# Substitutions in a minibinder against a MarR family regulator

The target is a bacterial MarR family transcriptional regulator.

Target sequence: MKQMNELRIKRIYLSPEKDDGYRLLIDRLWPRGISKVKASLDEWDKTVAPSTVLRKWFGHEDEKFAEFERKYCSELDNNPDAAQFAQHVKNLLNASNVTLLYGAKNETCNQAVVLKAWILSK

Starting binder sequence: SSEFIYAMLIRLKIPIKRSLYEIFEKLMKEEEKKNKKKNKKEVEKMLDRLLEFLIEIVDRIIEELMKLIQ

Predicted complex (target, then binder):
């Protein structure tokens, strides 16, 4: 079987690992409490982050996640930068693993989960 | 093929940037130990700006190399 590069998500506060491959931050705001040195990013893309209005409406309320997912996917579908970002990630996956980094505490109900699924559907 | 060279350039860029981040982490820790009060903030700012400059140079070199394969 051929070894395939993977699209992953990871909290930015976890230590960088070689297997992370291309490290890509997708938060709109710089995550609190981490330096650029420790983050060790290859790229920071703010253009695909949820809108400020949507982020504030979600407010980290897990019960809103299903509706957040639908609304964020709608934003991504209508955002030309998101389409370019999806293609960019697919091109990077030809070279290495790609890890989408995020700051949110909830590892199952966050925007990186939605964005990964959205990119893979394209 | 251009796809092969693109992948090679990305695989080259990643470890170079990782090494720069690691070197500067050590440098900042050494300066933190030395500069407990007076010049700590200024030295850390200078090191941060130097790191950003070096990262930008690496990114620019890779971008220019990618243009050559178009």
């Amino acid at each position: 079987m051929k070894q395939m590069n993977e699209l992953r998500i990871k909290r930015i506060y976890l230590s960088p690992e070689k297997d992370d491959g291309y490290r890509l931050l997708i938060d709109r705001l710089w995550p609190r409490g981490i330096s650029k040195v420790k983050a060790s990013l290859d790229e920071w893309d703010k253009t695909v982050a949820p809108s400020t209005v949507l982020r504030k409406w979600f407010g980290h309320e897990d019960e809103k996640f299903a509706e957040f997912e639908r609304k964020y996917c709608s934003e991504l579908d209508n955002n030309p930068d998101a389409a370019q970002f999806a293609q960019h990630v697919k091109n990077l996956l030809n070279a290495s693993n790609v890890t989408l980094l995020y700051g949110a505490k909830n590892e199952t109900c966050n925007q990186a989960v939605v964005l990964k699924a959205w990119i893979l559907s394209k | 093929s251009s796809e092969f060279i693109y992948a090679m350039l990305i695989r080259l860029k990643i470890p170079i940037k990782r090494s720069l981040y690691e070197i500067f982490e050590k440098l900042m820790k050494e300066e933190e130990k030395k500069n407990k009060k007076k010049n700590k903030k200024e030295v850390e700012k200078m090191l941060d700006r130097l790191l950003e400059f070096l990262i930008e140079i690496v990114d620019r070199i890779i971008e220019e190399l990618m243009k050559l394969i178009q």

All structures and binding outcomes described here are computed predictions, not measurements.

## The target-facing side of binder helix 1

Trial 1 makes R11F, I14V and Y21W in the starting design. Binder R11 rests on target A95 and hydrogen bonds to the backbone of N94 and A95, while binder I14 lies against target Y22. Binder Y21 meets target V37 and S40 and hydrogen bonds to the L41 backbone. Predicted binding is greatly reduced, and no reliable pose emerges. Phenylalanine cannot make arginine's side-chain hydrogen bonds, but any of the three substitutions could contribute.

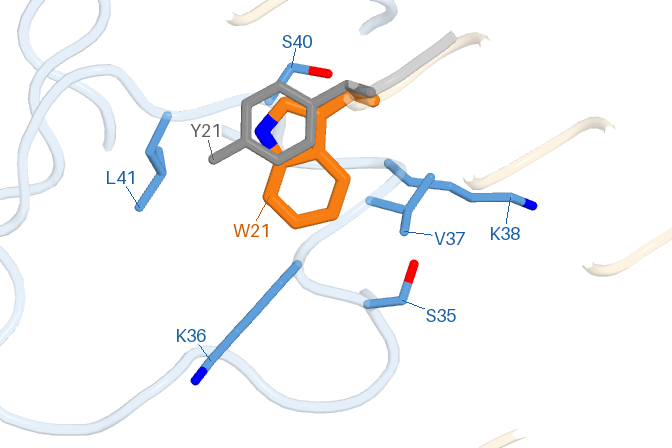
Y21W, overlaid on the earlier pose near target V37, S40 and L41, with the old side chain gray, the new one orange and target residues blue. Only one of the repeated predictions is pictured each time, with dashes for its possible hydrogen bonds; a bond that most other predictions lack is treated as absent in the text.

Trial 2 takes I14V alone, shortening the side chain that lies against target Y22. Predicted binding is weaker, though the drop is smaller than in trial 1. The pose is again uncertain. Valine has one carbon fewer and may cover the tyrosine ring less well.

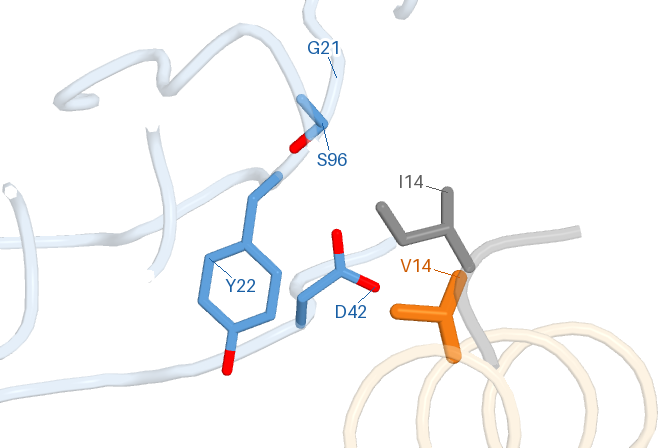
I14V beside target G21, Y22 and D42.

Trial 3 combines Y6F, Y21W and E25M. Binder Y6 sits against target N91, Y21 spans target V37, S40 and L41, and E25 also touches V37. The result is a large predicted loss, with no dependable placement of the binder. Both tyrosines lose their hydroxyl groups, which may matter, but the effects cannot be separated from each other or from E25M.

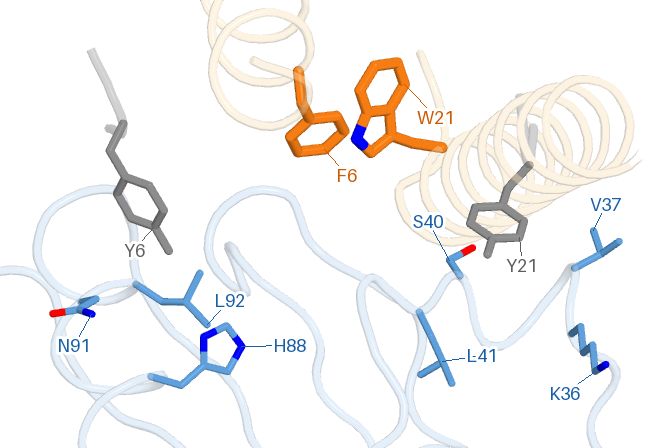
Y21W and Y6F, overlaid on the earlier pose, with target V37, S40, L41 and N91.

Trial 4 pairs Y6N with I10T. Binder Y6 contacts target N91, and I10 nestles against target L92 and A95. Predicted binding falls sharply, leaving the pose unresolved. Both replacements are smaller and more polar, probably a poor match for the nonpolar surface of L92 and A95 and its surroundings.

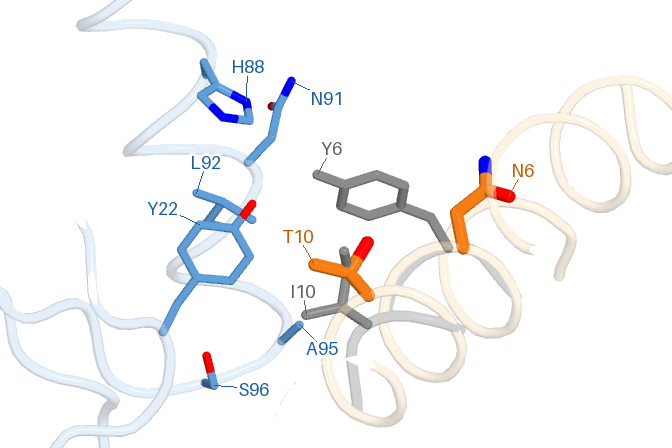
I10T and Y6N, overlaid on the earlier pose, facing target N91, L92 and A95.

Trial 5 changes only the tyrosine beside target N91, with Y6H. Predicted binding is much weaker, and the model finds no convincing arrangement. Histidine keeps an aromatic ring, so a ring alone seems insufficient. Tyrosine's reach and shape may be what fits here.

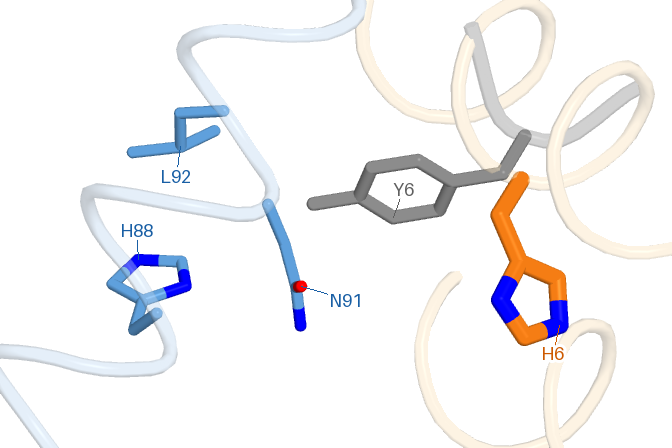
Y6H near target H88, N91 and L92.

## Around target V37, S40 and R23

Trial 6 makes L51F in binder helix 2, where the leucine only grazes target V37. A large predicted loss follows, without a trustworthy pose. The larger ring may be hard to accommodate in the starting design, though the contacts do not establish a cause.

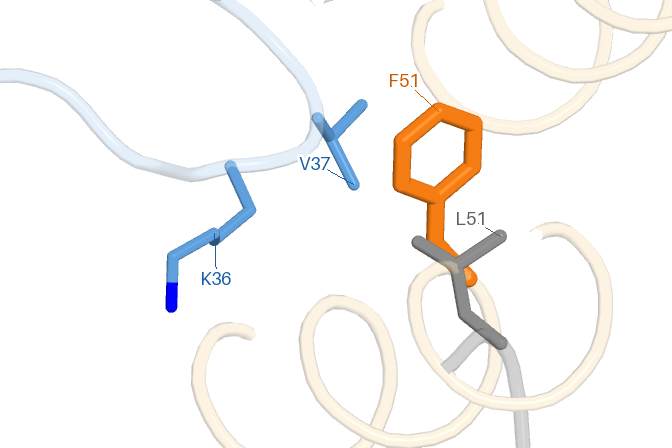
L51F next to target K36 and V37.

Trial 7 introduces Y6S, R18W and Y21L. Binder Y6 touches target N91, and Y21 touches V37, S40 and L41. Binder R18 forms a salt bridge with target D42 and hydrogen bonds to the backbone of G21 and S40, while lying against the similarly charged R23. Predicted binding is greatly reduced and the binder's position is uncertain. Several polar interactions and both tyrosine rings are removed together, so no single substitution can be blamed.

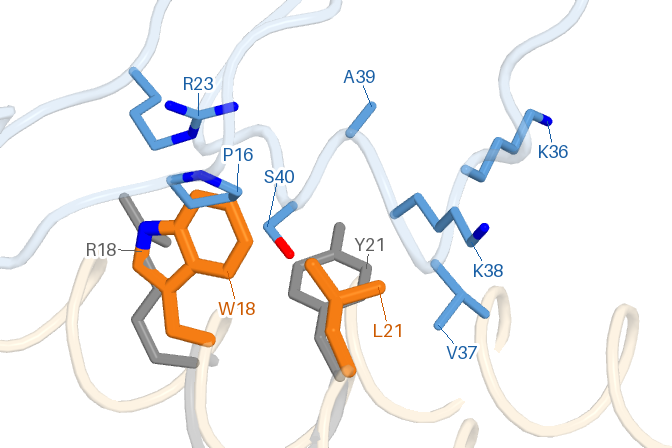
R18W and Y21L, overlaid on the earlier pose, with target P16, R23, V37 and S40.

Trial 8 isolates R18W, replacing the arginine that links to target G21, S40 and D42. Predicted binding is again far weaker, with no settled pose. Tryptophan removes the like-charge pairing with target R23, but cannot form the salt bridge. In this background, it apparently gains too little to replace what arginine supplies.

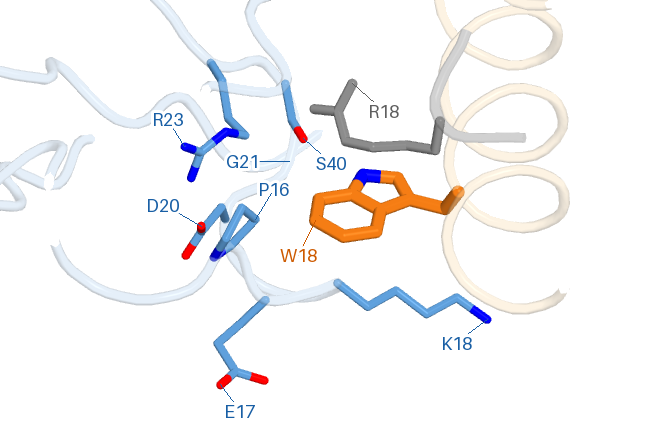
R18W among target P16, E17, K18, G21, R23 and S40.

Trial 9 makes R18W together with K29E. Binder R18 has the same links to target G21, S40 and D42, whereas K29 has no persistent target contact. The predicted loss is large, and the complex remains poorly defined. Reversing the charge at position 29 evidently does not compensate for R18W.

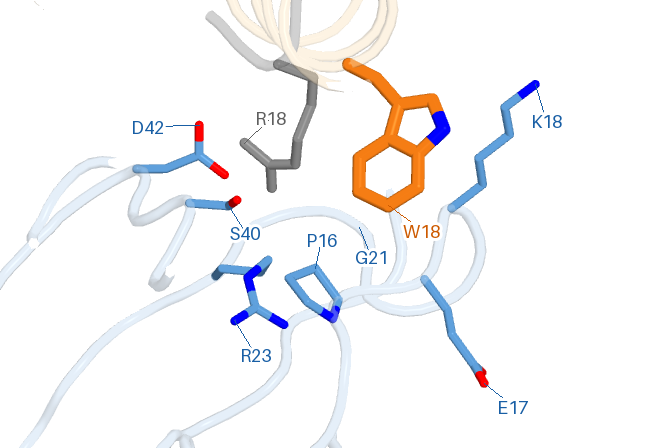
R18W with target G21, R23, S40 and D42.

## Along helix 1, by target Y22, L41 and A95

Trial 10 makes K13F at a binder position that only brushes target Y22. Predicted binding drops steeply, and no credible pose appears. An aromatic ring might seem a natural partner for tyrosine, and the slight original contact does not explain the loss.

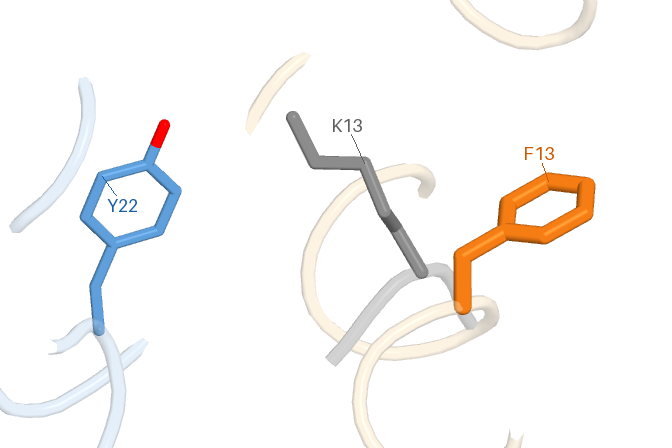
K13F, overlaid on the earlier pose, beside target Y22.

Trial 11 makes Y21I, replacing the tyrosine that lies on target V37 and S40 and bonds to the L41 backbone. Predicted binding is much reduced, with the pose in doubt. Isoleucine is shorter, branched and unable to make a side-chain hydrogen bond. The site probably needs more than a generic hydrophobic residue.

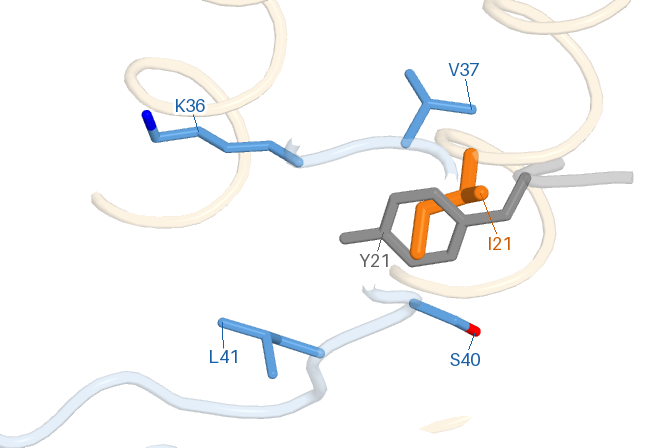
Y21I facing target K36, V37, S40 and L41.

Trial 12 makes R11K, where the arginine rests on target A95 and bonds to the backbone of N94 and A95. This gives a large predicted loss and no reliable pose. The positive charge is preserved, which suggests that geometry matters: arginine's broad guanidinium group can reach neighboring backbone carbonyls in ways that lysine's amine may not.

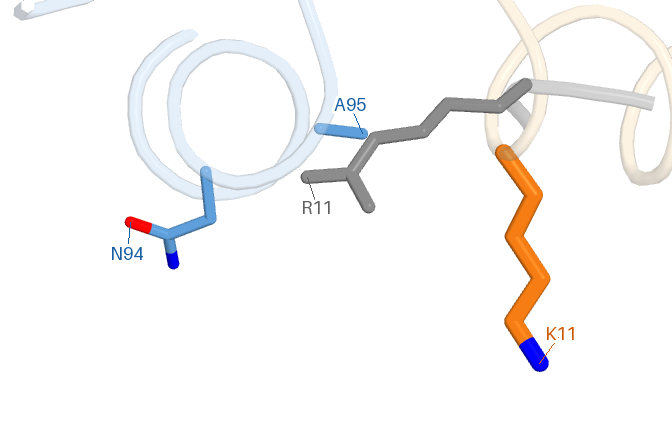
R11K, overlaid on the earlier pose, by target N94 and A95.

## Near target K36, Y22 and V37

Trial 13 makes E52D, shortening the helix 2 acid that forms a salt bridge with target K36. Predicted binding is improved. Binder D52 keeps the bridge, and binder D48 now forms one with K36 as well. The shorter side chain may hold the lysine where both acids can reach it. This variant becomes the current lead.

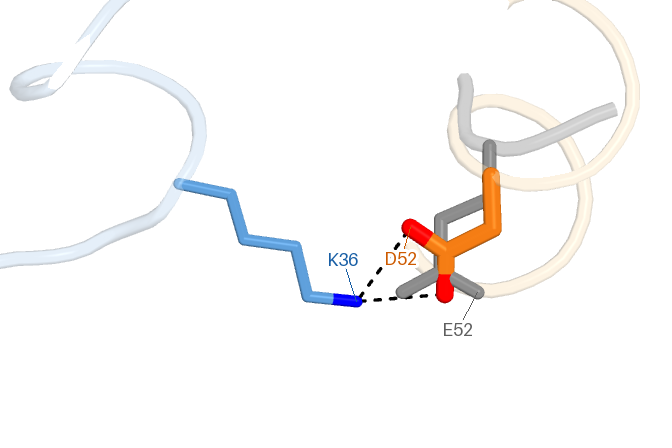
E52D with target K36.

Trial 14 adds K13R and K29E to the current lead. Binder K13 has only a glancing contact with target Y22, and K29 has no regular partner on the target. Predicted binding is far weaker, and the pose cannot be assigned with confidence. The contacts offer no explanation, although both replacements tried at position 13 are bulkier at the tip than lysine. The current lead stays as it is.

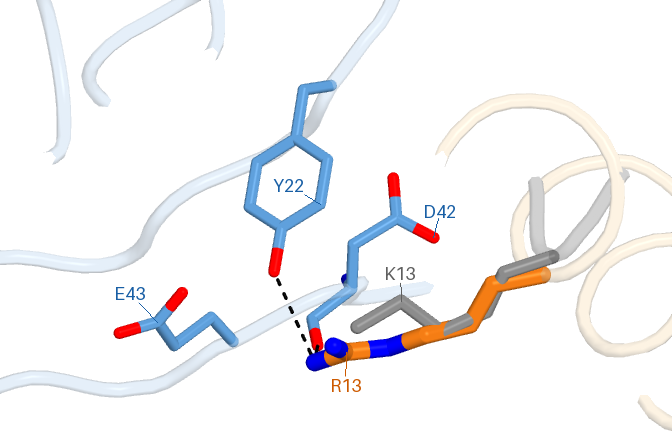
K13R near target Y22, D42 and E43.

Trial 15 makes E25G and L47Y in the current lead. Binder E25 lies against target V37, while L47 makes no lasting target contact. The pair gives a predicted gain. Binder G25 hardly reaches V37, and Y47 remains out of steady contact. Elsewhere, binder Y21 now packs against target L41, and the salt bridge from binder D48 to target K36 disappears. Removing the glutamate may let helix 1 settle differently, but an indirect effect of Y47 is also possible. Both substitutions join E52D in the current lead.

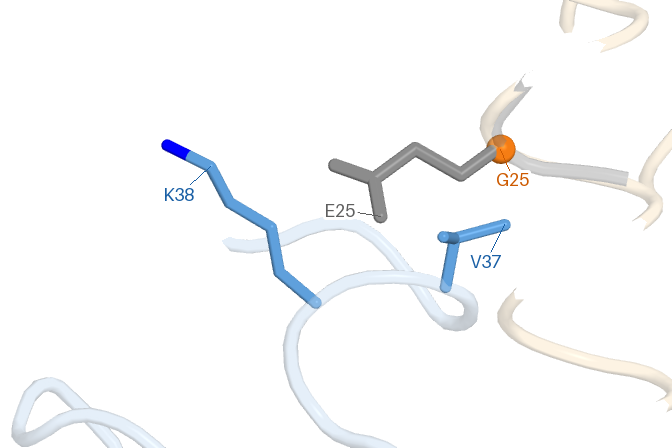
E25G beside target V37 and K38.

## Binder position 18 and its surroundings

Trial 16 applies R18W, Y21T and K34N. In the current lead, binder R18 bonds to the target backbone at G21 and S40, pairs with D42 and sits near R23. Binder Y21 lies across target K36, V37, S40 and L41, with a hydrogen bond to the L41 backbone, and K34 has no stable contact. Predicted binding is greatly reduced. The pose shifts, none of the new residues holds a steady target contact, and binder K17 loses its hydrogen bond to the target D42 backbone. Changing positions 18 and 21 together probably leaves this part of the helix unanchored. None of these substitutions is kept.

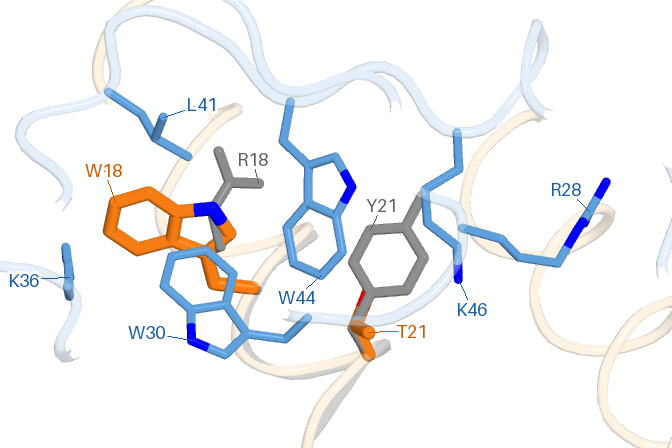
R18W and Y21T, with the old binder overlaid on the new pose, near target R28, W30, L41 and W44.

Trial 17 applies R18W, K37G and L51F to the current lead. Binder R18 engages target G21, S40 and D42 next to R23. Binder K37, in the loop between the helices, has no consistent target contact, and L51 only skims target K36 and V37. Predicted binding is much stronger. Binder W18 lies against target P16, E17 and K18, and F51 against target V37 and S40. Binder A7 gains contact with target N94, and binder K13 now touches target D42 and bonds to its backbone. Meanwhile, binder K17 loses its bond to that backbone, and Y21 loses its K36 contact and L41 hydrogen bond.

R18W and L51F each cause a large predicted loss alone in the starting design, so their value depends on context. The two rings may support a rearranged interface together, perhaps helped by a more flexible loop at G37 or by the substitutions already carried forward. No variant separates these possibilities. All three are kept.

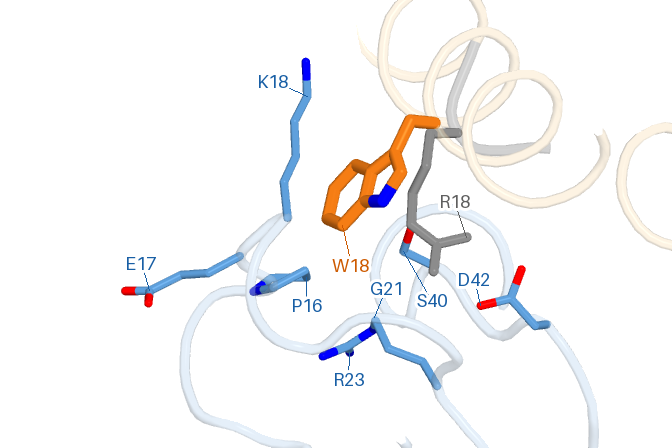
R18W with target P16, E17, K18, R23 and D42.

## The resulting complex

The best design overall comes from trial 17 and carries R18W, E25G, K37G, L47Y, L51F and E52D. Its predicted binding is far stronger than that of the starting design, and its interface is modelled with confidence.

Final binder sequence: SSEFIYAMLIRLKIPIKWSLYEIFGKLMKEEEKKNKGKNKKEVEKMYDRLFDFLIEIVDRIIEELMKLIQ

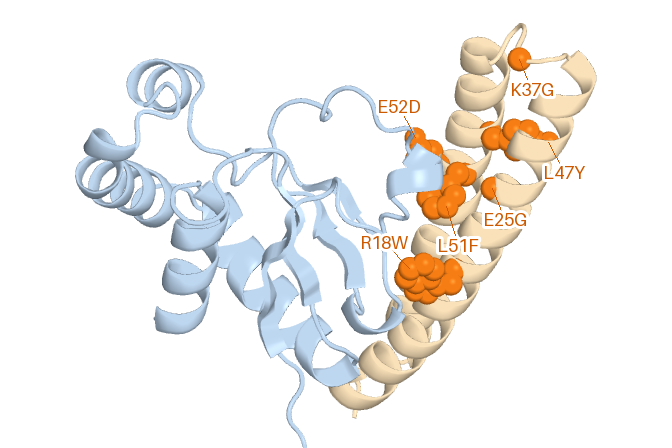
The whole final complex, with the target pale blue, the binder pale orange and side chains that differ from the start as orange spheres.

## What this target wants from a binder

Along the target helix from N91 to A95, the predictions favor tyrosine at binder position 6, a hydrophobic residue such as isoleucine at 10, and arginine at 11 for backbone hydrogen bonds. Binder A7 also fits against this stretch. Histidine at 6 and lysine at 11 are best avoided despite their resemblance to the originals.

Around target Y22 and D42, the predictions favor isoleucine over valine at binder position 14, and keeping lysine at 13. In the final model, binder K13 hydrogen bonds to target Y22 and the D42 backbone, while binder K17 supplies a salt bridge to D42. Tyrosine is favored at binder position 21, where it finally meets target P16, K38 and S40. Every variant that replaces it has much weaker predicted binding.

Target K36 suits nearby acids, with aspartate preferred to glutamate at binder position 52 and binder D48 bonding to the backbone of K36 and V37. Target V37 takes nonpolar cover from binder F24, M28 and F51. The predictions favor tryptophan at 18 and phenylalanine at 51 only together and alongside the other final substitutions, so neither should be transferred to the starting design on its own.